# Fitting a minibinder to a bacterial globin, mutation by mutation

The site on this bacterial globin poses a mixed chemical problem. It combines proline-rich loops, aromatic and methionine side chains, and a few basic residues, so a binder has to cover greasy surface without stranding polar groups away from water. The candidate here is a helical minibinder of 64 residues.

Target sequence: MNKQFYVPPEGPPSIKPSQEIYSLMGEENIFKMLEDFYLELEKSPIRKMFPEDMREASKKSGAFFVFLCGGPPLYQERIGPPMMRKRHMAFQIDEEARQIWLNCFKEILLDAGRKYQFPMQHMPGFLNFLDKFSAWMVNCK

Starting binder: LLEVFKGSPKLQKIYPKIDALAKNLGDVKEFEKLVKELVKGVKEKEEIEKIALMLFQDYQFDKQ

The predicted pose of the binder on its target:
Amino acid sequence: MNKQFYVPPEGPPSIKPSQEIYSLMGEENIFKMLEDFYLELEKSPIRKMFPEDMREASKKSGAFFVFLCGGPPLYQERIGPPMMRKRHMAFQIDEEARQIWLNCFKEILLDAGRKYQFPMQHMPGFLNFLDKFSAWMVNCK
Amino acid sequence: LLEVFKGSPKLQKIYPKIDALAKNLGDVKEFEKLVKELVKGVKEKEEIEKIALMLFQDYQFDKQ
């Protein structure tokens, strides 16, 4: 018997990161940010939920965030339609995993302006998006 | 409308909910095809509805 399948009733976030982030930060810095995030995930309690090749996983995630932040649709070009809930059906993502994931991201964002040229005026909206997006990804209770 | 569901009494009972979701998306045929594929072998009405809702949410997000 599988764990109970959960679909958040609130659905996906209706907001996105500022579409200016890509033009201000640049594609290379977005990929570097996601690479550092995946290095943090590699050290975390949820490491086992991720593929063996964390660098490749970070490139897929980087392509997704490039699109989310106002850049070209790199994820769709390389992989296909995001369909993020469908793609994560095989994983068991609960609230504890979500909190760990969020904390890993917050760690690498502490000095993001200096490290990645992140436009800090858009940090509050970016964090709000991460919170709502990760809540939508929860698929079990 | 939903030809793939016409031959299943269980799916016909939930057809109005799935049809409403599909019409909201504007791509009724593709959405309904994916729902049918993912619910194959699923017997509970509530689980079928969850799968349809999940796919609707994916289309909502991707469309933005």

All structures and binding effects below are computed rather than measured, so they may be mistaken. In the starting model, the binder meets the globin mainly through its third helix. Each mutant is made from the best design so far, which I call the baseline, and is compared with it.

## p.Met54Leu

Carrying p.Met54Leu, the binder is predicted to interact with the target more weakly than the baseline does. Binder Met54, on the third helix, lies against target Phe5, Val7, Arg85, Lys86 and Met89. Leucine keeps most of these but loses Val7, and a new contact between binder Ile51 and target Phe5 does not compensate. The shorter, branched side chain probably cannot span the patch as methionine does, so Met54 stays.

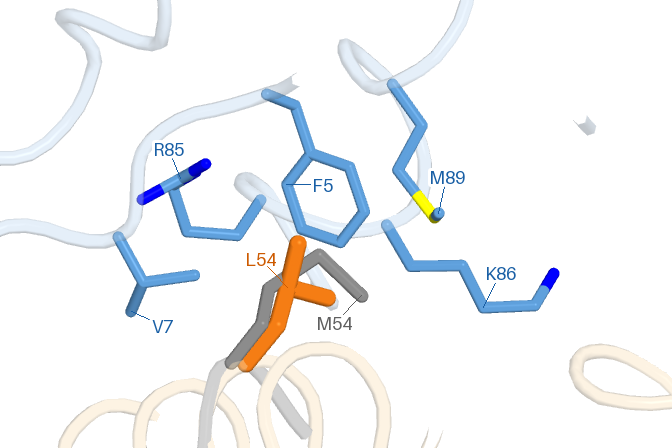
The p.Met54Leu site, with the old side chain in gray, the new one in orange, and target Phe5, Val7, Arg85, Lys86 and Met89 in blue. These views use one predicted model apiece and draw its polar contacts as dashes; the discussion ignores those that don't recur across predictions.

## p.Met54Phe

With p.Met54Phe at the same position, predicted binding worsens. Phenylalanine reaches target Val7 but gives up target Lys86, which also loses its contact with binder Leu38. Since each replacement drops a different part of the patch, I infer that methionine's flexible shape matters beyond its hydrophobicity. The baseline is unchanged.

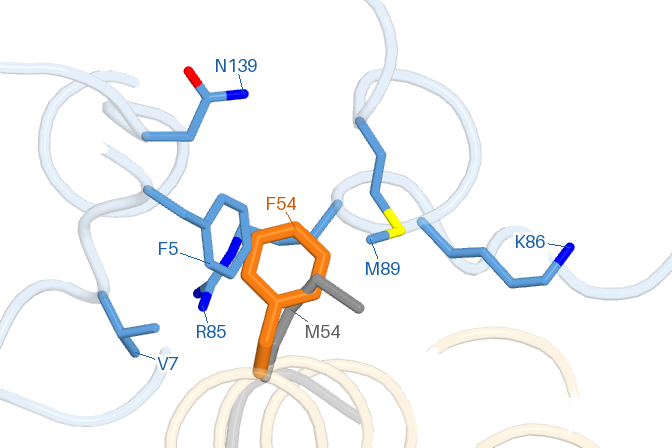
The p.Met54Phe site with target Phe5, Val7, Arg85, Lys86, Met89 and Asn139.

## p.Glu44Gln

In the model, p.Glu44Gln appears to have no real effect on binding. Binder position 44 sits in a loop, where neither the acid nor the amide makes lasting contact with the globin. Binder Lys50 picks up target Val7, to no evident benefit, and the mutation is not kept.

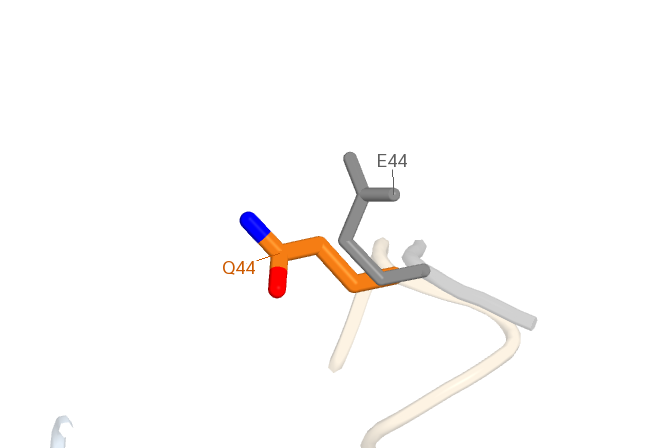
The p.Glu44Gln site, with no target residue near enough to draw.

## p.Leu55Asp

According to the prediction, p.Leu55Asp makes the binder far worse at holding the target. Binder Leu55, on the third helix, rests against target Lys86, so an acid might seem to offer a salt bridge. The mutant cannot be placed reliably on the globin, however, leaving no new contacts to interpret. Aspartate is a poor helix former and is costly to bury, and either could be responsible. Leu55 stays.

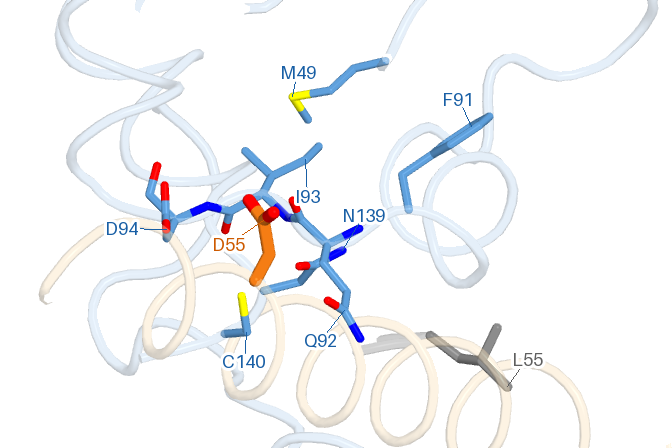
The p.Leu55Asp mutant laid onto the earlier pose, with target Met49, Phe91, Gln92, Ile93, Asp94, Asn139 and Cys140.

## p.Pro16Lys

The predicted outcome of p.Pro16Lys is a gain in binding. Contacts do not explain it, because neither residue at this position in the binder's first helix steadily touches the target. Proline lacks the backbone NH used in helical hydrogen bonding, so replacing it may steady the fold. This mutant becomes the baseline.

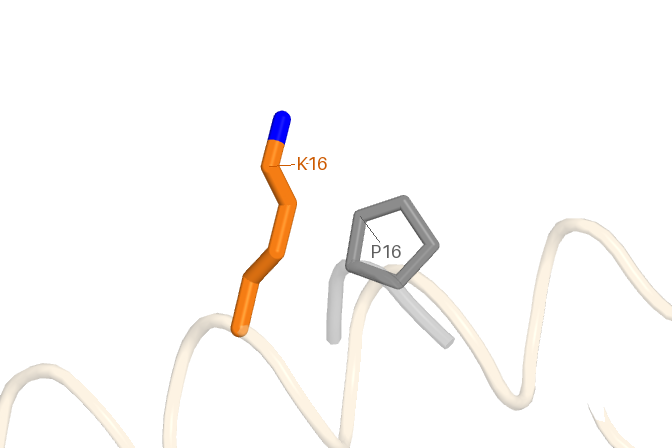
The p.Pro16Lys site, with the old binder laid onto the new pose and no target residue close enough to show.

## p.Phe61Leu

With p.Phe61Leu, the binder forms a weaker modelled interaction than the baseline. Binder Phe61, late in the third helix, nestles among target Pro12, Pro13, Phe64, Leu68, Phe129, Phe133 and Trp136. Leucine retains only Pro12, Phe133 and Trp136, while binder Gln64 gains some packing against target Lys16. The smaller side chain seems to underfill a hydrophobic pocket that suits an aromatic ring, and Phe61 is retained.

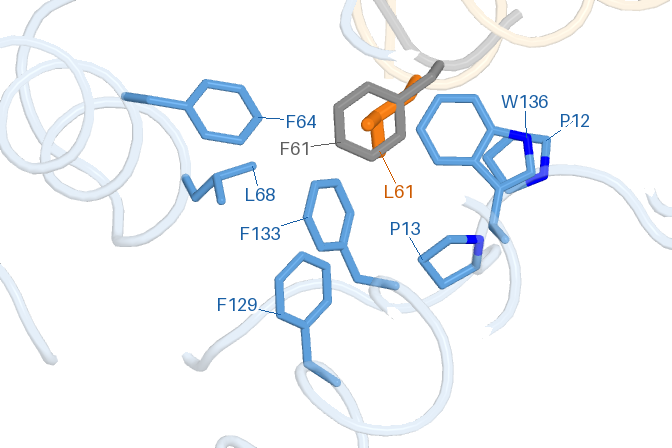
The p.Phe61Leu site with target Pro12, Pro13, Phe64, Leu68, Phe129, Phe133 and Trp136.

## p.Asp62Tyr

For p.Asp62Tyr, the computed consequence is that binding worsens sharply. Binder Asp62, at the end of the third helix, sits against target Pro82 and hydrogen bonds to the backbone of target Met83. Tyrosine lies on target Pro81 and Pro82 but loses that bond, and binder Phe61 loses touch with target Pro13. Laying a ring on prolines is apparently a poor exchange for the backbone bond, and the mutation is dropped.

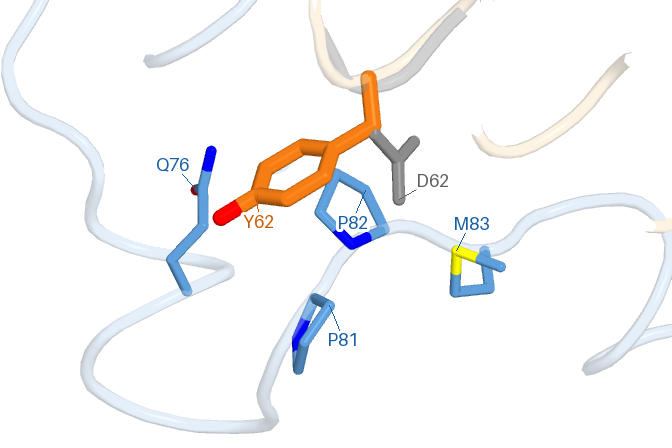
The p.Asp62Tyr site with target Gln76, Pro81, Pro82 and Met83.

## p.Gln60Trp

The p.Gln60Trp mutation appears to leave predicted binding about where it is. Binder Gln60, on the third helix, touches target Pro12, and tryptophan extends that contact to target Ser14. Meanwhile, binder Gln64 loses its hydrogen bond to the backbone of target Pro13. The gain and loss may cancel, or both may be minor. The baseline keeps Gln60.

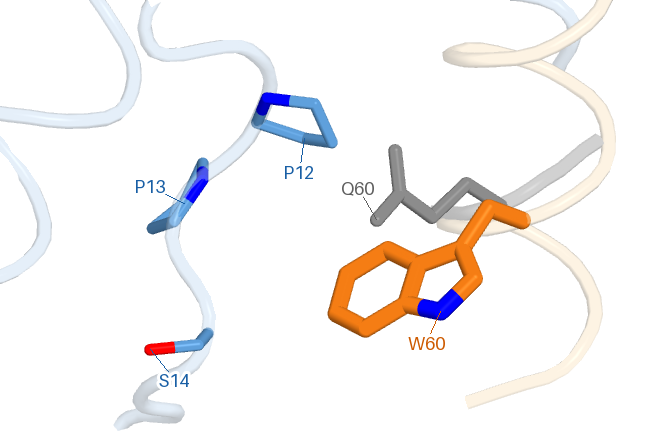
The p.Gln60Trp site with target Pro12, Pro13 and Ser14.

## p.Asp62Lys

By the prediction, p.Asp62Lys leaves the binder much less able to hold the target. No dependable bound arrangement emerges. Aspartate presumably accepts its hydrogen bond from the backbone NH of target Met83, which a lysine side chain cannot do. Reversing the charge near target Arg85 and Lys86 may add to the cost. Asp62 stays.

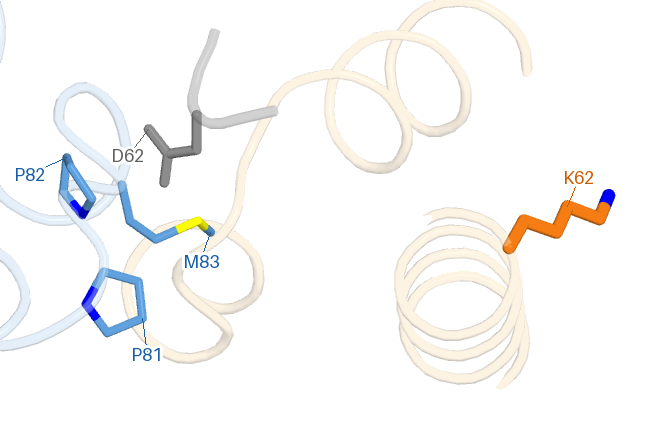
The p.Asp62Lys mutant laid onto the earlier pose, with target Pro81, Pro82 and Met83.

## p.Phe61Gln

The expected outcome of p.Phe61Gln is a large loss of binding. Phenylalanine fills the pocket around target Phe64, Phe133 and Trp136, whereas the glutamine mutant has no trustworthy docking position. The order of phenylalanine, then leucine, then glutamine suggests that losing bulk hurts and that offering this pocket a polar amide hurts more. Phe61 remains.

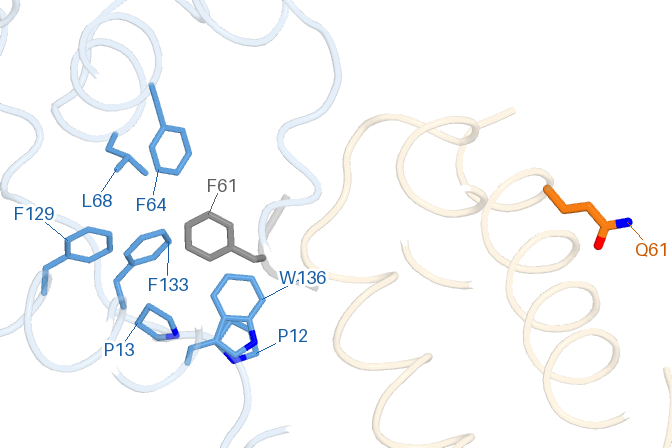
The p.Phe61Gln mutant laid onto the earlier pose, with target Pro12, Pro13, Phe64, Leu68, Phe129, Phe133 and Trp136.

## p.Ala20Lys

Carrying p.Ala20Lys, the binder roughly matches the baseline in predicted binding. Neither alanine nor lysine at this first-helix position makes a persistent target contact. This hints that the gain at binder position 16 involves more than simply adding positive charge to that helix. The mutation is not carried forward.

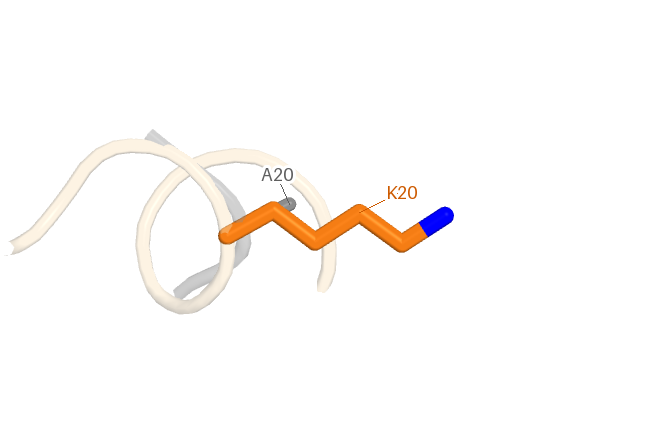
The p.Ala20Lys site, with no target residue within drawing range.

## p.Asp58Lys

When p.Asp58Lys is introduced, modelled binding worsens greatly. Binder Asp58, on the third helix, contacts target Met83 and Arg85 and hydrogen bonds to the backbone of target Met84, Arg85 and Lys86. That stretch begins a helix, where free NH groups and a partial positive charge suit a carboxylate. Lysine cannot cap a helix this way, which probably explains why the mutant finds no convincing bound position. Asp58 stays.

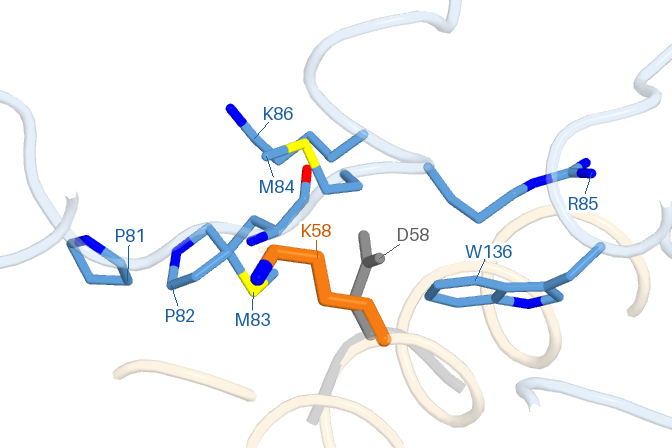
The p.Asp58Lys mutant laid onto the earlier pose, with target Pro81 through Lys86 and Trp136.

## p.Asp62Asn

In the prediction, p.Asp62Asn appears to impair binding. Asparagine still sits against target Pro82, but its hydrogen bond goes to the backbone of Pro82 instead of Met83. Binder Phe61 also loses target Pro13 and Leu68. The penalty is milder than with tyrosine or lysine, suggesting that compact shape helps but does not replace the carboxylate. The baseline stands.

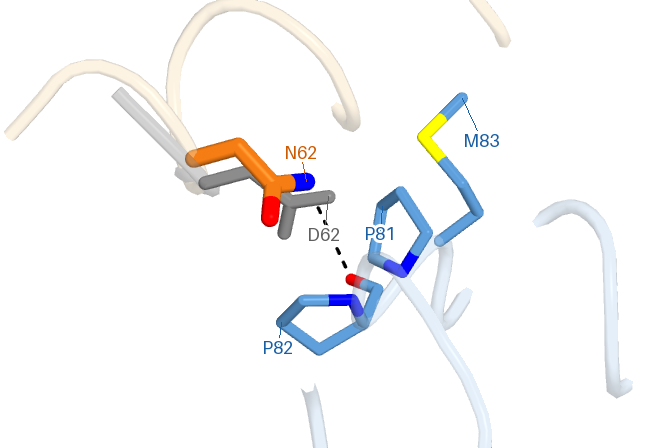
The p.Asp62Asn site with target Pro81, Pro82 and Met83.

## p.Gln57His

According to the model, p.Gln57His makes the binder no better or worse at holding the target. Binder Gln57, on the third helix, lies against target Gly11, Pro12 and Trp136, and hydrogen bonds to Trp136 and the backbone of target Pro8. Histidine keeps the packing without the bonds. Those bonds may do little more than repay the cost of shedding water. Gln57 is retained.

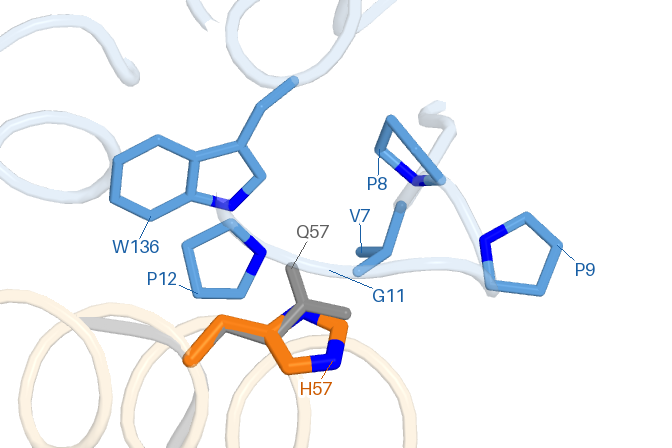
The p.Gln57His site with target Val7, Pro8, Pro9, Gly11, Pro12 and Trp136.

## p.Val28Lys

The computed outcome of p.Val28Lys is a gain in binding. Binder Val28, on the second helix, has no stable target contact, and lysine only grazes target Pro9. Elsewhere, binder Leu1 takes over from binder Leu38 against target Met89, and target Lys86 gains a hydrogen bond with binder Tyr15 while losing contact with binder Leu55. The benefit may therefore be indirect, through a shift in how the binder sits. This mutant, which also carries p.Pro16Lys, becomes the baseline.

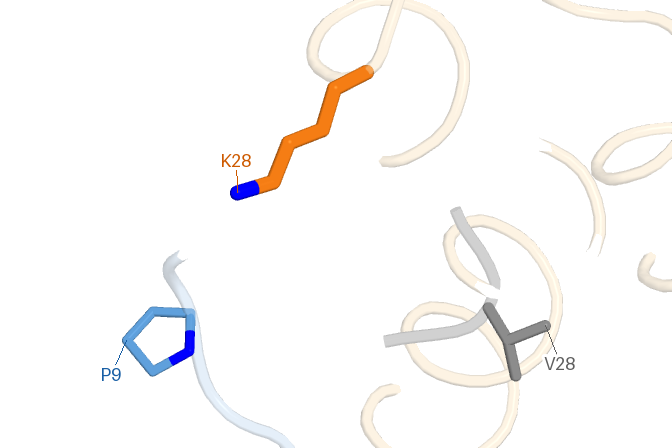
The p.Val28Lys site, with the old binder laid onto the new pose and target Pro9 drawn.

## p.Gln64Asn

With p.Gln64Asn, the binder's predicted interaction is on a par with the baseline's. The side chain of this C-terminal residue switches its hydrogen bond from the backbone of target Pro13 to that of target Ser14, while its own backbone stays bonded to target Lys16. The tail seems flexible enough for either arrangement, and Gln64 stays.

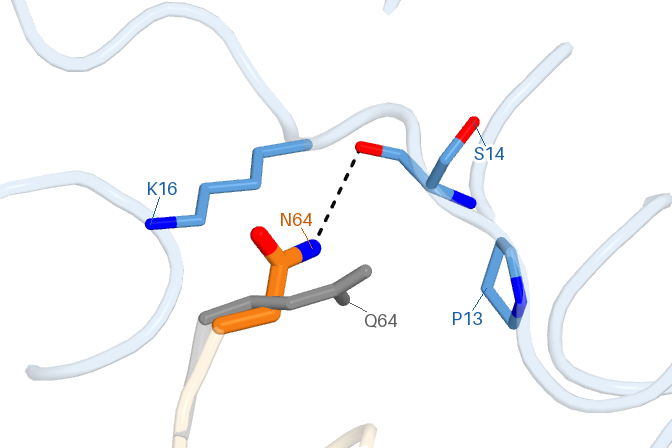
The p.Gln64Asn site with target Pro13, Ser14 and Lys16.

## p.Asp62Lys on the p.Pro16Lys + p.Val28Lys baseline

When p.Asp62Lys is made in this background, predicted binding worsens severely. This time the complex can be modelled: lysine touches only target Pro81, giving up aspartate's packing on target Pro82 and Met83 and its bond to the Met83 backbone. Binder Phe61 gains target Met84 but loses target Pro13, and binder Leu1 leaves target Met89. This again points to a need for the carboxylate, and the mutation is dropped.

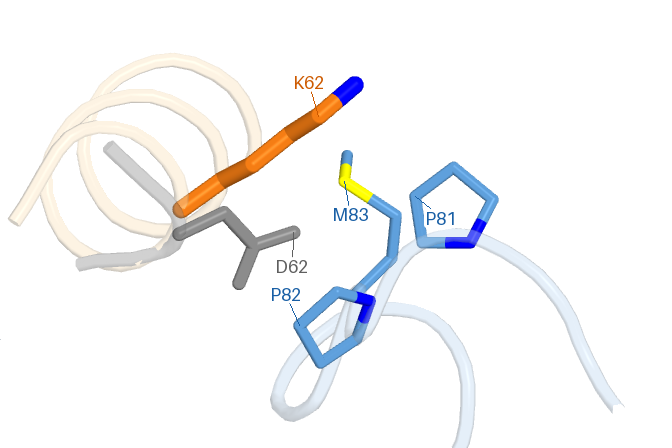
The p.Asp62Lys site with target Pro81, Pro82 and Met83.

## p.Pro16Lys + p.Val28Lys in the whole complex

The best design overall is p.Pro16Lys + p.Val28Lys. It is predicted to bind far better than the starting binder, and its interface is modelled with confidence.

Final binder: LLEVFKGSPKLQKIYKKIDALAKNLGDKKEFEKLVKELVKGVKEKEEIEKIALMLFQDYQFDKQ

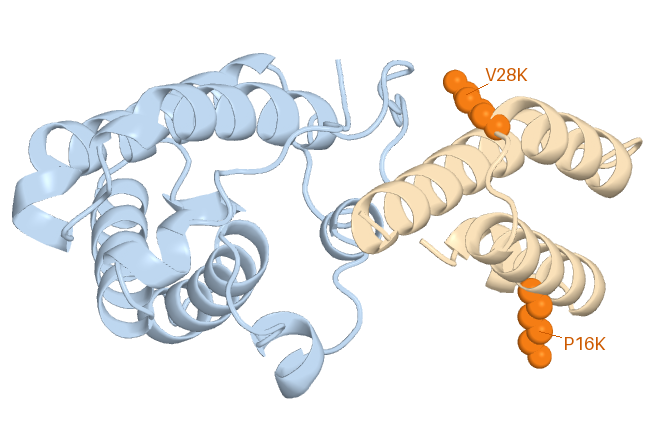
The whole final complex, with the target in pale blue, the binder in pale orange, and the side chains that differ from the start as orange spheres.

## What this target wants from a binder

The predictions favor an interface carried by the binder's third helix. They prefer aromatic Phe61 in the hydrophobic pocket, flexible Met54 reaching from target Val7 to Lys86, and compact carboxylates at Asp58 and Asp62 facing the target backbone from Met83 to Lys86. Binder positions 20, 44, 57, 60 and 64 tolerate the replacement tried at each. Lysines at binder positions 16 and 28 are favored, probably for indirect reasons.

To preserve predicted binding, avoid lysine at binder position 58 or 62, a bulky or neutral substitute for Asp62, a smaller or polar residue at 61, leucine or phenylalanine at 54, and aspartate at 55.